# Mutating a minibinder against Buchnera aphidicola RbfA

The target, 30S ribosome-binding factor RbfA: MDDKVYKNFHRLQRISEEIKKAIACIIQKYINDPRINRFSTISDIILSKDYTYAKVFISCHKKNHSFTIFSLKILNNASNYIRFLLSKRLNLRVVPKIKFFYDSSFIDGEKISNLLKCSKK

The starting 83-residue binder: SLLRAMREMLGLARENLELARTKGGSEEVIREFEDLVREAEETIRRAEERGERAMERPMPRLMPRILRASFRHVEELAALASQ

In silico complex, binder last:
Amino acid sequence: MDDKVYKNFHRLQRISEEIKKAIACIIQKYINDPRINRFSTISDIILSKDYTYAKVFISCHKKNHSFTIFSLKILNNASNYIRFLLSKRLNLRVVPKIKFFYDSSFIDGEKISNLLKCSKK
Amino acid sequence: SLLRAMREMLGLARENLELARTKGGSEEVIREFEDLVREAEETIRRAEERGERAMERPMPRLMPRILRASFRHVEELAALASQ
């Protein structure tokens, strides 16, 4: 592996973790309220190789599908605001555009599989 | 841009207001979103007249209010749907 390719890969991973931590802090500070929001952790982030775009995966604990759908809509409507806050918090040359997705790989995947078996196709 | 971000948040507040009016939201929820819509519209109007820097002081207070109210409202709606 080319030494420059190896160093670029590790830099991408380090910057991805910085962005993940910063967005988690922003969500905790501005969105999570002990009375109303007990839902989200960031389970994963996928940052593009040119650092211009980030997919942010959210895990919603013990909440129904309606809450999950509406929560994603709220977060995605706030994505440009969160991007602004990210630019204030991090010293990056390029601040990625952000889109939020629901991570259902462990919990909802099992539920969906069970529903498909019960309700046929 | 901050202006685009504020316009998106105004849209969110308007959607919550419409939902509260049509799904029988309480008078307090309706009033809360009416106030948030008004404040967002005024903030945008000032930014359009004076530039996006006019948003630097009101935006840190208004944006979290819209977000928290929206999540509170969605949690209430989700609880009703699960009954």

Binder helices 1 and 3 cover a largely helical site, where target Ile31, Phe39, Phe67, Phe70, Ile74, Tyr81 and Phe84 offer hydrophobic surface and target Lys73 and Asn80 offer polar partners. All structures and effects described here are a model's predictions, plausible but untested. Each candidate is compared with the reference, the best design so far.

## E15W, F71S, A78Q

Q: What do E15W, F71S and A78Q do to the starting design?

A: They are predicted to destabilize the complex. Binder Phe71 fills a pocket lined by target Ile31, Phe39, Ile74 and Leu75, which serine is probably too small to occupy. Binder Trp15 and Gln78 reach target Phe70, but the salt bridge to target Lys73 disappears.

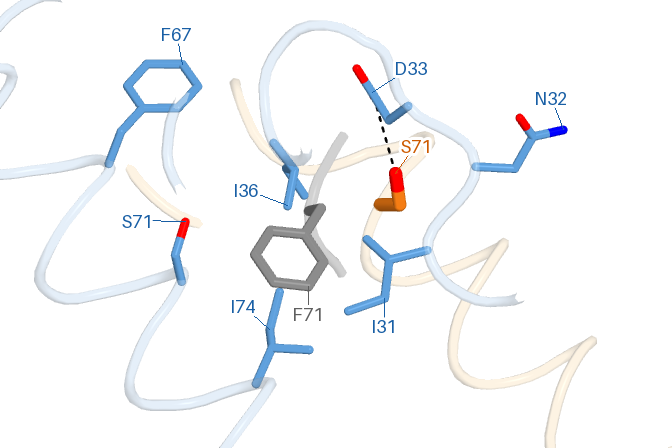
F71S near target Ile31, Ile36 and Ile74, with the old side chain gray, the new one orange and target residues blue. Here and below, any dashes link polar atoms that lie close in one sampled model; only those that persist from model to model count as bonds in the text.

## E15L, F71I

Q: How do E15L and F71I fare?

A: This pair is predicted to be strongly deleterious. Binder Ile71 stays in the pocket but loses target Ser71 and Leu75, while binder Leu15 has no charge to pair with target Lys73. Either loss could matter.

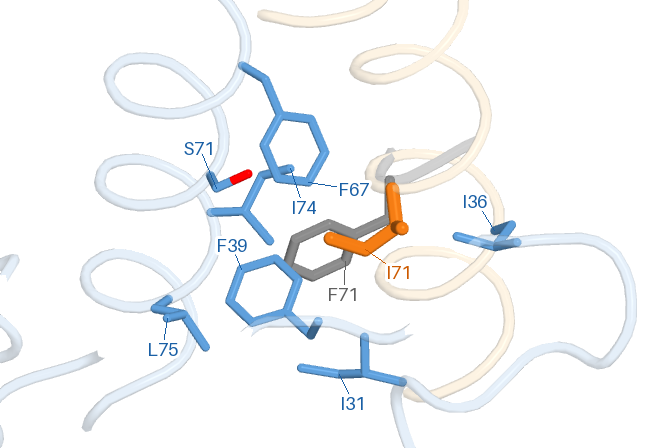
F71I among target Ile31, Phe39, Ile74 and Leu75.

## F71D, V74Y

Q: What happens with F71D and V74Y?

A: They are predicted to destabilize the complex greatly. The binder cannot be placed reliably, so its new contacts are unknown. Burying a charged aspartate where phenylalanine sat is one plausible cost.

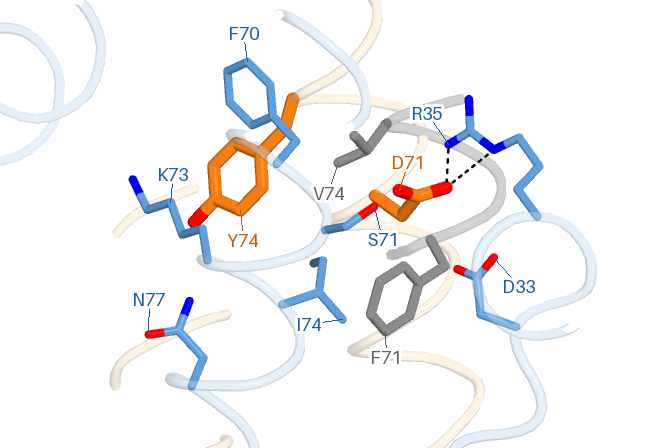
F71D and V74Y with target Arg35, Phe70 and Ile74.

## F71Y, V74F

Q: And F71Y with V74F?

A: These are predicted to stabilize the complex, and the candidate becomes the reference. Binder Tyr71 keeps a ring in the pocket and adds a hydrogen bond to target Ser71. Binder Phe74 retains valine's contacts with target Phe67, Phe70 and Ile74 and extends to target Phe39 and Ser71. The bond and the fuller packing may both contribute.

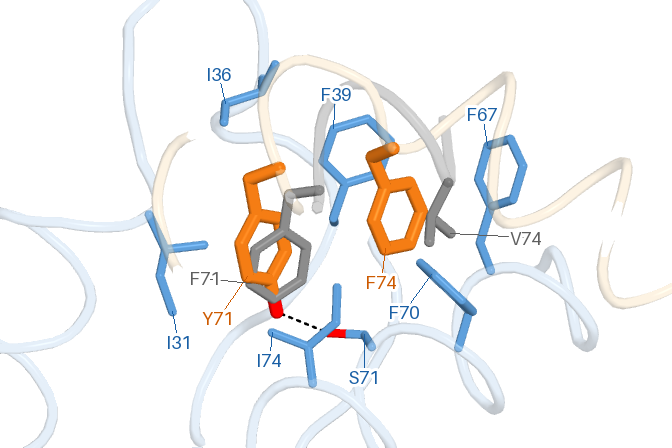
F71Y and V74F among target Phe39, Phe67, Phe70 and Ser71.

## L2Q, E8D, E15D

Q: What follows from L2Q, E8D and E15D in helix 1?

A: The set is predicted to be highly deleterious. Binder Gln2 still meets target Phe84, and binder Asp8 still hydrogen-bonds to target Asn80. Binder Asp15, however, loses the salt bridge to target Lys73, probably because it is one carbon shorter than glutamate.

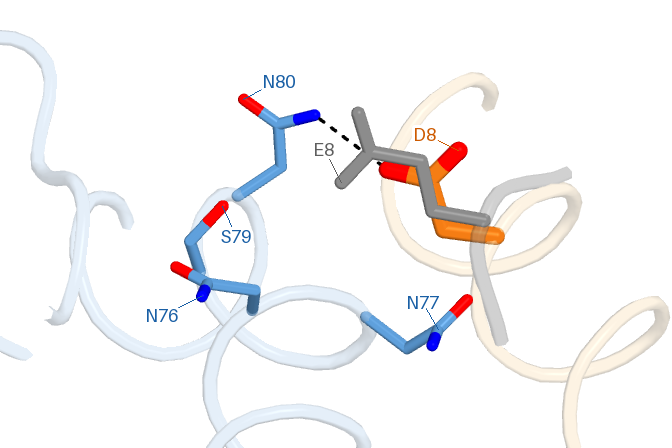
E8D beside target Asn77 and Asn80.

## F74V, A81K

Q: How does the complex respond to F74V and A81K?

A: A large destabilization is predicted. Binder Val74 gives up the ring's extensive packing, binder Lys81 loses alanine's contact with target Phe70, and the binder shifts. This aromatic patch seems to need nonpolar cover.

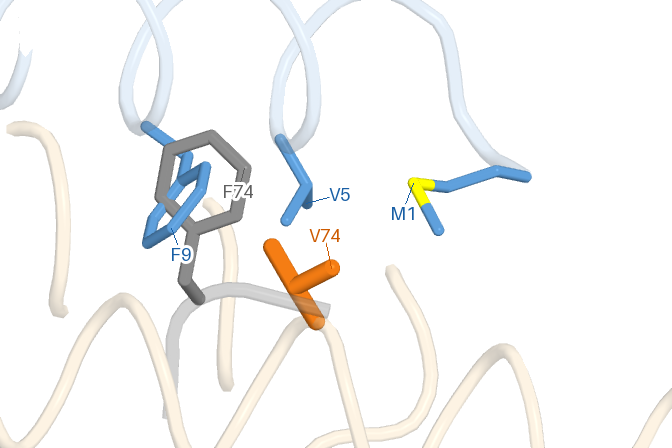
F74V, with the old binder overlaid on the new pose, near target Met1, Val5 and Phe9.

## A5N, Y71I

Q: What about A5N with Y71I?

A: These mutations are predicted to be severely deleterious. No dependable binding arrangement emerges, leaving the cause uncertain. Isoleucine lacks the ring and hydroxyl of binder Tyr71, and asparagine may crowd the spot where binder Ala5 meets target Asn80 and Tyr81.

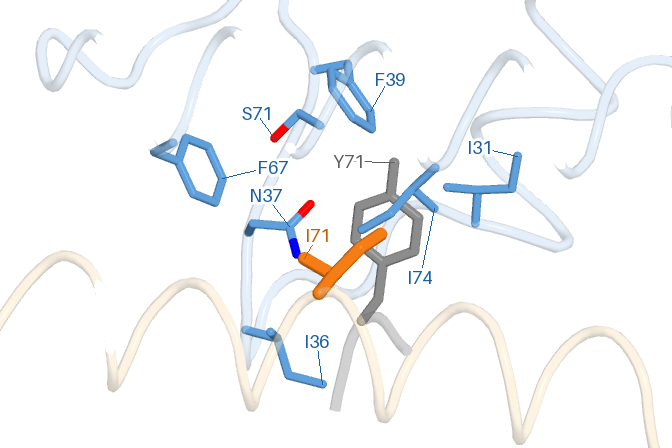
Y71I with target Ile31, Phe39 and Ser71.

## P60W, P64M

Q: What comes of replacing two prolines through P60W and P64M?

A: The change is predicted to destabilize the complex. Binder Trp60 spreads over target Tyr81, Phe84, Leu85 and Lys88, far beyond proline's reach. Yet binder Met64 loses target Tyr30 and only grazes target Tyr81, which may outweigh that gain.

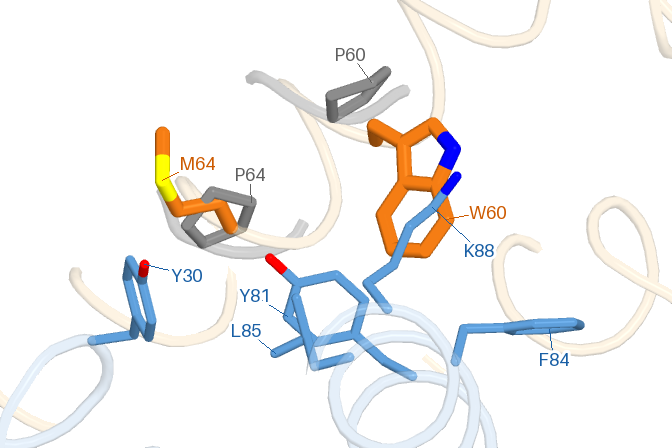
P60W and P64M near target Tyr30, Tyr81 and Phe84.

## N16H, P60M, E75G

Q: What is the effect of N16H, P60M and E75G?

A: Together they are predicted to be beneficial, and all three carry forward. Two marginal positions become engaged: binder His16 lies against target Phe70 and Ile74, and binder Met60 against target Tyr81 and Phe84. Binder Gly75 gives up packing and a salt bridge to target Arg38, while binder Tyr71 gains a hydrogen bond to target Ser40. No single mutation can take the credit.

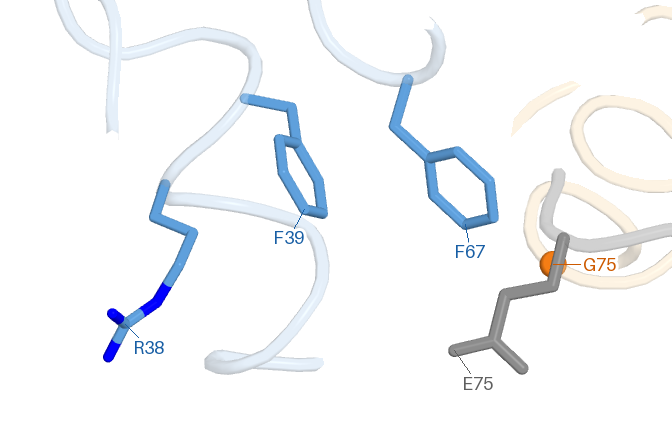
E75G beside target Arg38, Phe39 and Phe67.

## M63F, A78P, A79N

Q: Where do M63F, A78P and A79N lead?

A: They are predicted to destabilize the complex sharply. Binder Phe63 keeps the contact with target Tyr81, but binder Pro78 loses target Phe67 and Phe70, binder Asn79 finds no lasting partner, and the binder moves. Proline, lacking a backbone amide hydrogen, may distort helix 3 here.

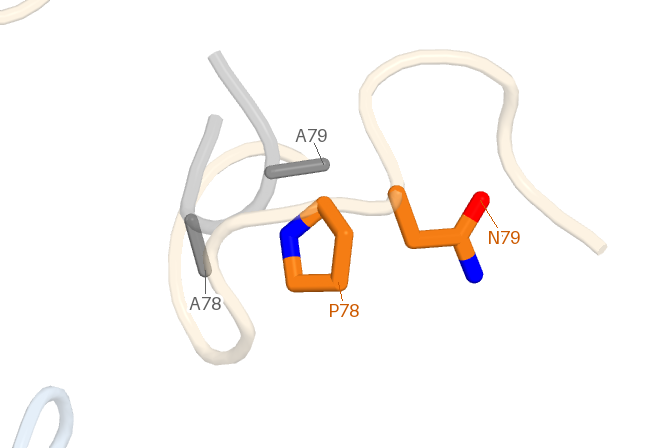
A78P and A79N, with the old binder overlaid on the new pose and no target residue near enough to draw.

## L12F, R68P

Q: How does a candidate with L12F and R68P compare?

A: It is predicted to form a much less stable complex. Binder Phe12 keeps leucine's partners and adds target Lys73, while binder Pro68 trades target Tyr30 for Ile31. Binder His16, Leu19 and Met60 each lose a contact, perhaps because proline strains the helix.

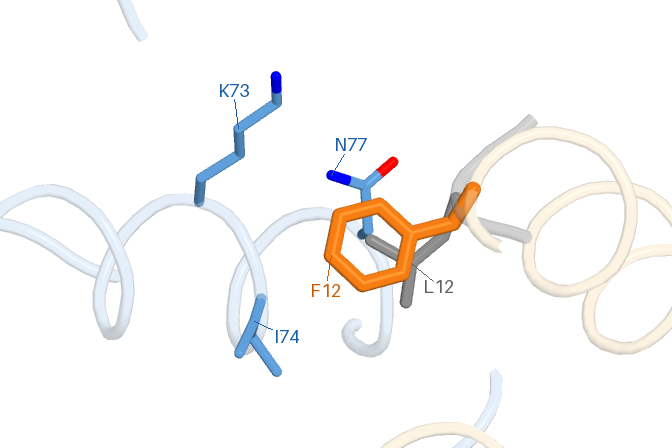
L12F against target Lys73, Ile74 and Asn77.

## P64D, A81L

Q: What do P64D and A81L bring?

A: They are predicted to stabilize the complex and join the reference. Binder Asp64 still rests on target Tyr30 and Tyr81 and now hydrogen-bonds to both, which proline's side chain cannot do. Binder Leu81 offers target Phe70 more nonpolar surface than alanine, and the backbone of binder Met60 gains a hydrogen bond to target Tyr81.

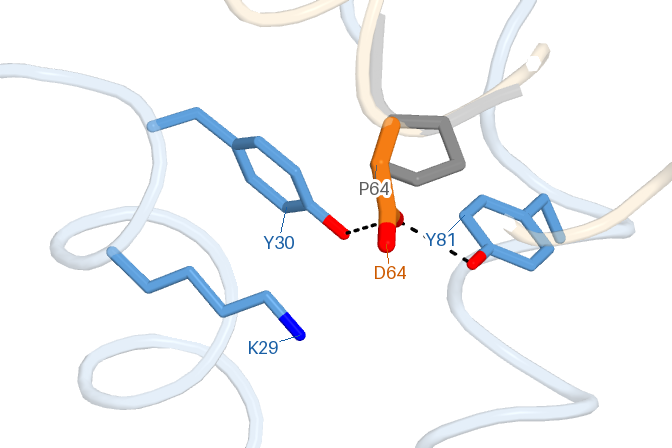
P64D with target Lys29, Tyr30 and Tyr81.

## L12Y, Y71V

Q: What results from L12Y and Y71V?

A: A strongly deleterious effect is predicted. Binder Val71 keeps only target Ile74, losing both of tyrosine's hydrogen bonds and probably leaving the pocket underfilled. Binder Tyr12 retains only target Asn77, and binder Glu15 loses its salt bridge.

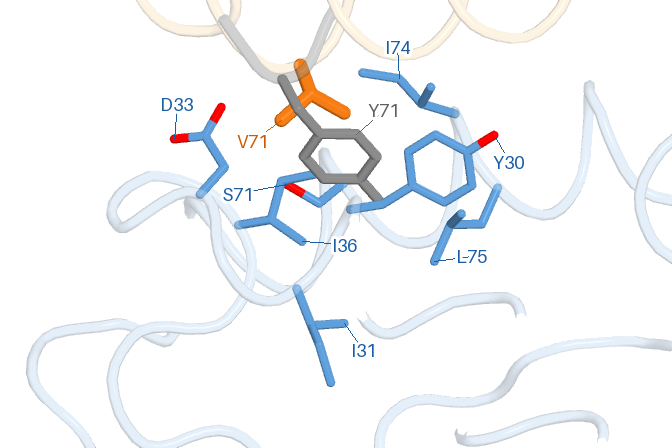
Y71V among target Ile31, Ile36, Ser71 and Ile74.

## L12F, Y71F

Q: And L12F with Y71F?

A: This pair is predicted to be deleterious. Binder Phe12 touches the same residues as leucine. Binder Phe71 preserves the pocket packing but cannot hydrogen-bond to target Ser40 and Ser71, suggesting that the hydroxyl matters, though L12F may share the cost.

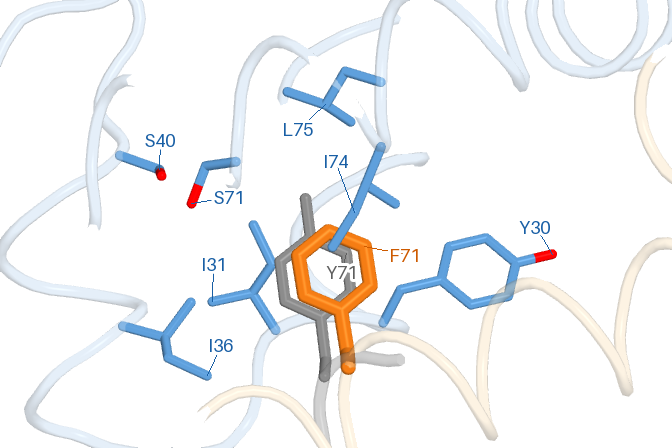
Y71F near target Ile31, Ser40 and Ser71.

## M60F, A79T

Q: How do M60F and A79T play out?

A: They are predicted to be about neutral, so the reference stands. Binder Phe60 keeps methionine's packing and adds target Lys88, perhaps offsetting two lost hydrogen bonds to target Tyr81. Binder Thr79, like alanine, only brushes target Phe67.

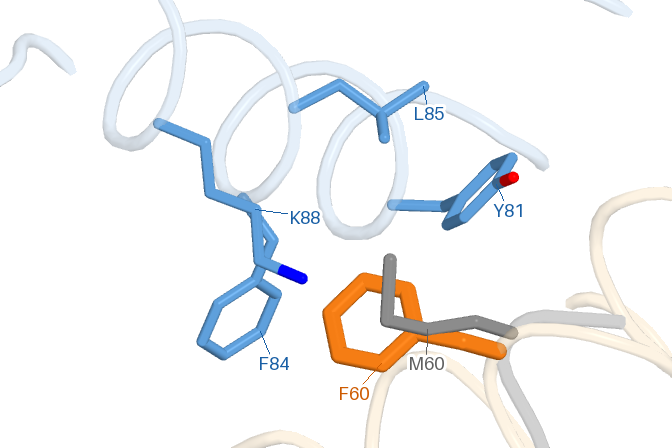
M60F beside target Tyr81, Phe84 and Lys88.

## E8D, D64Y, L77R

Q: What happens with E8D, D64Y and L77R?

A: The combination is predicted to destabilize the complex greatly. Binder Asp8 keeps the bond to target Asn80, but binder Tyr64 loses those to target Tyr30 and Tyr81. Charged binder Arg77 also abandons leucine's contact with target Phe70.

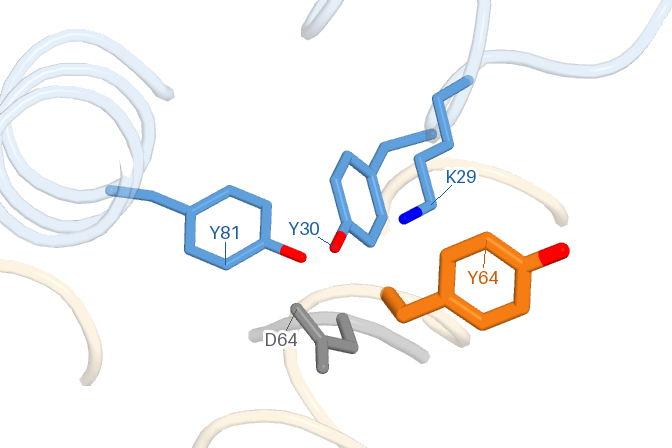
D64Y near target Lys29, Tyr30 and Tyr81.

## The resulting design

The best design combines N16H, P60M, P64D, F71Y, V74F, E75G and A81L, and is predicted to form a far more stable complex than the starting binder.

Its sequence: SLLRAMREMLGLAREHLELARTKGGSEEVIREFEDLVREAEETIRRAEERGERAMERPMMRLMDRILRASYRHFGELAALLSQ

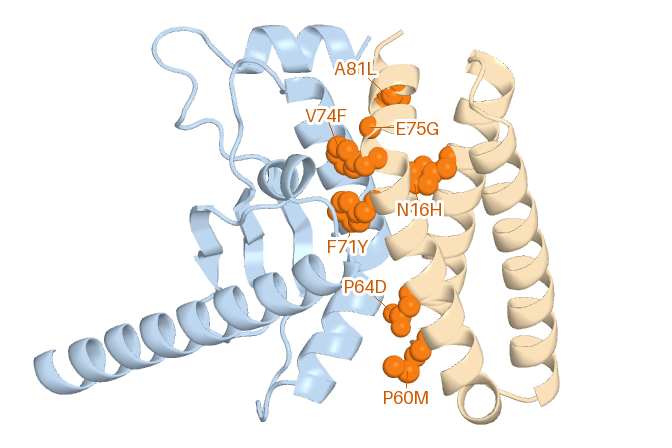
The whole final complex, with the target pale blue, the binder pale orange and side chains that differ from the start as orange spheres.

## What this target wants

Because mutations come in groups, preferences at single positions are inferences. The predictions favor an aromatic core on helix 3: binder Tyr71 fills a hydrophobic pocket while bonding to target Ser40 and Ser71, and binder Phe74 meets target Phe39, Phe67 and Phe70. Nonpolar binder Leu77, Ala78 and Leu81 extend the cover over target Phe70.

Around this core, they favor binder Asp64 bridging two target tyrosines and a sizeable hydrophobic residue such as methionine at binder position 60. On helix 1, they favor binder Leu12 and His16 for packing and binder Glu15 for reaching target Lys73.

They disfavor nonaromatic residues at binder position 71, aromatic rings at 12, positive charges at 77 and 81, and prolines at 68 and 78.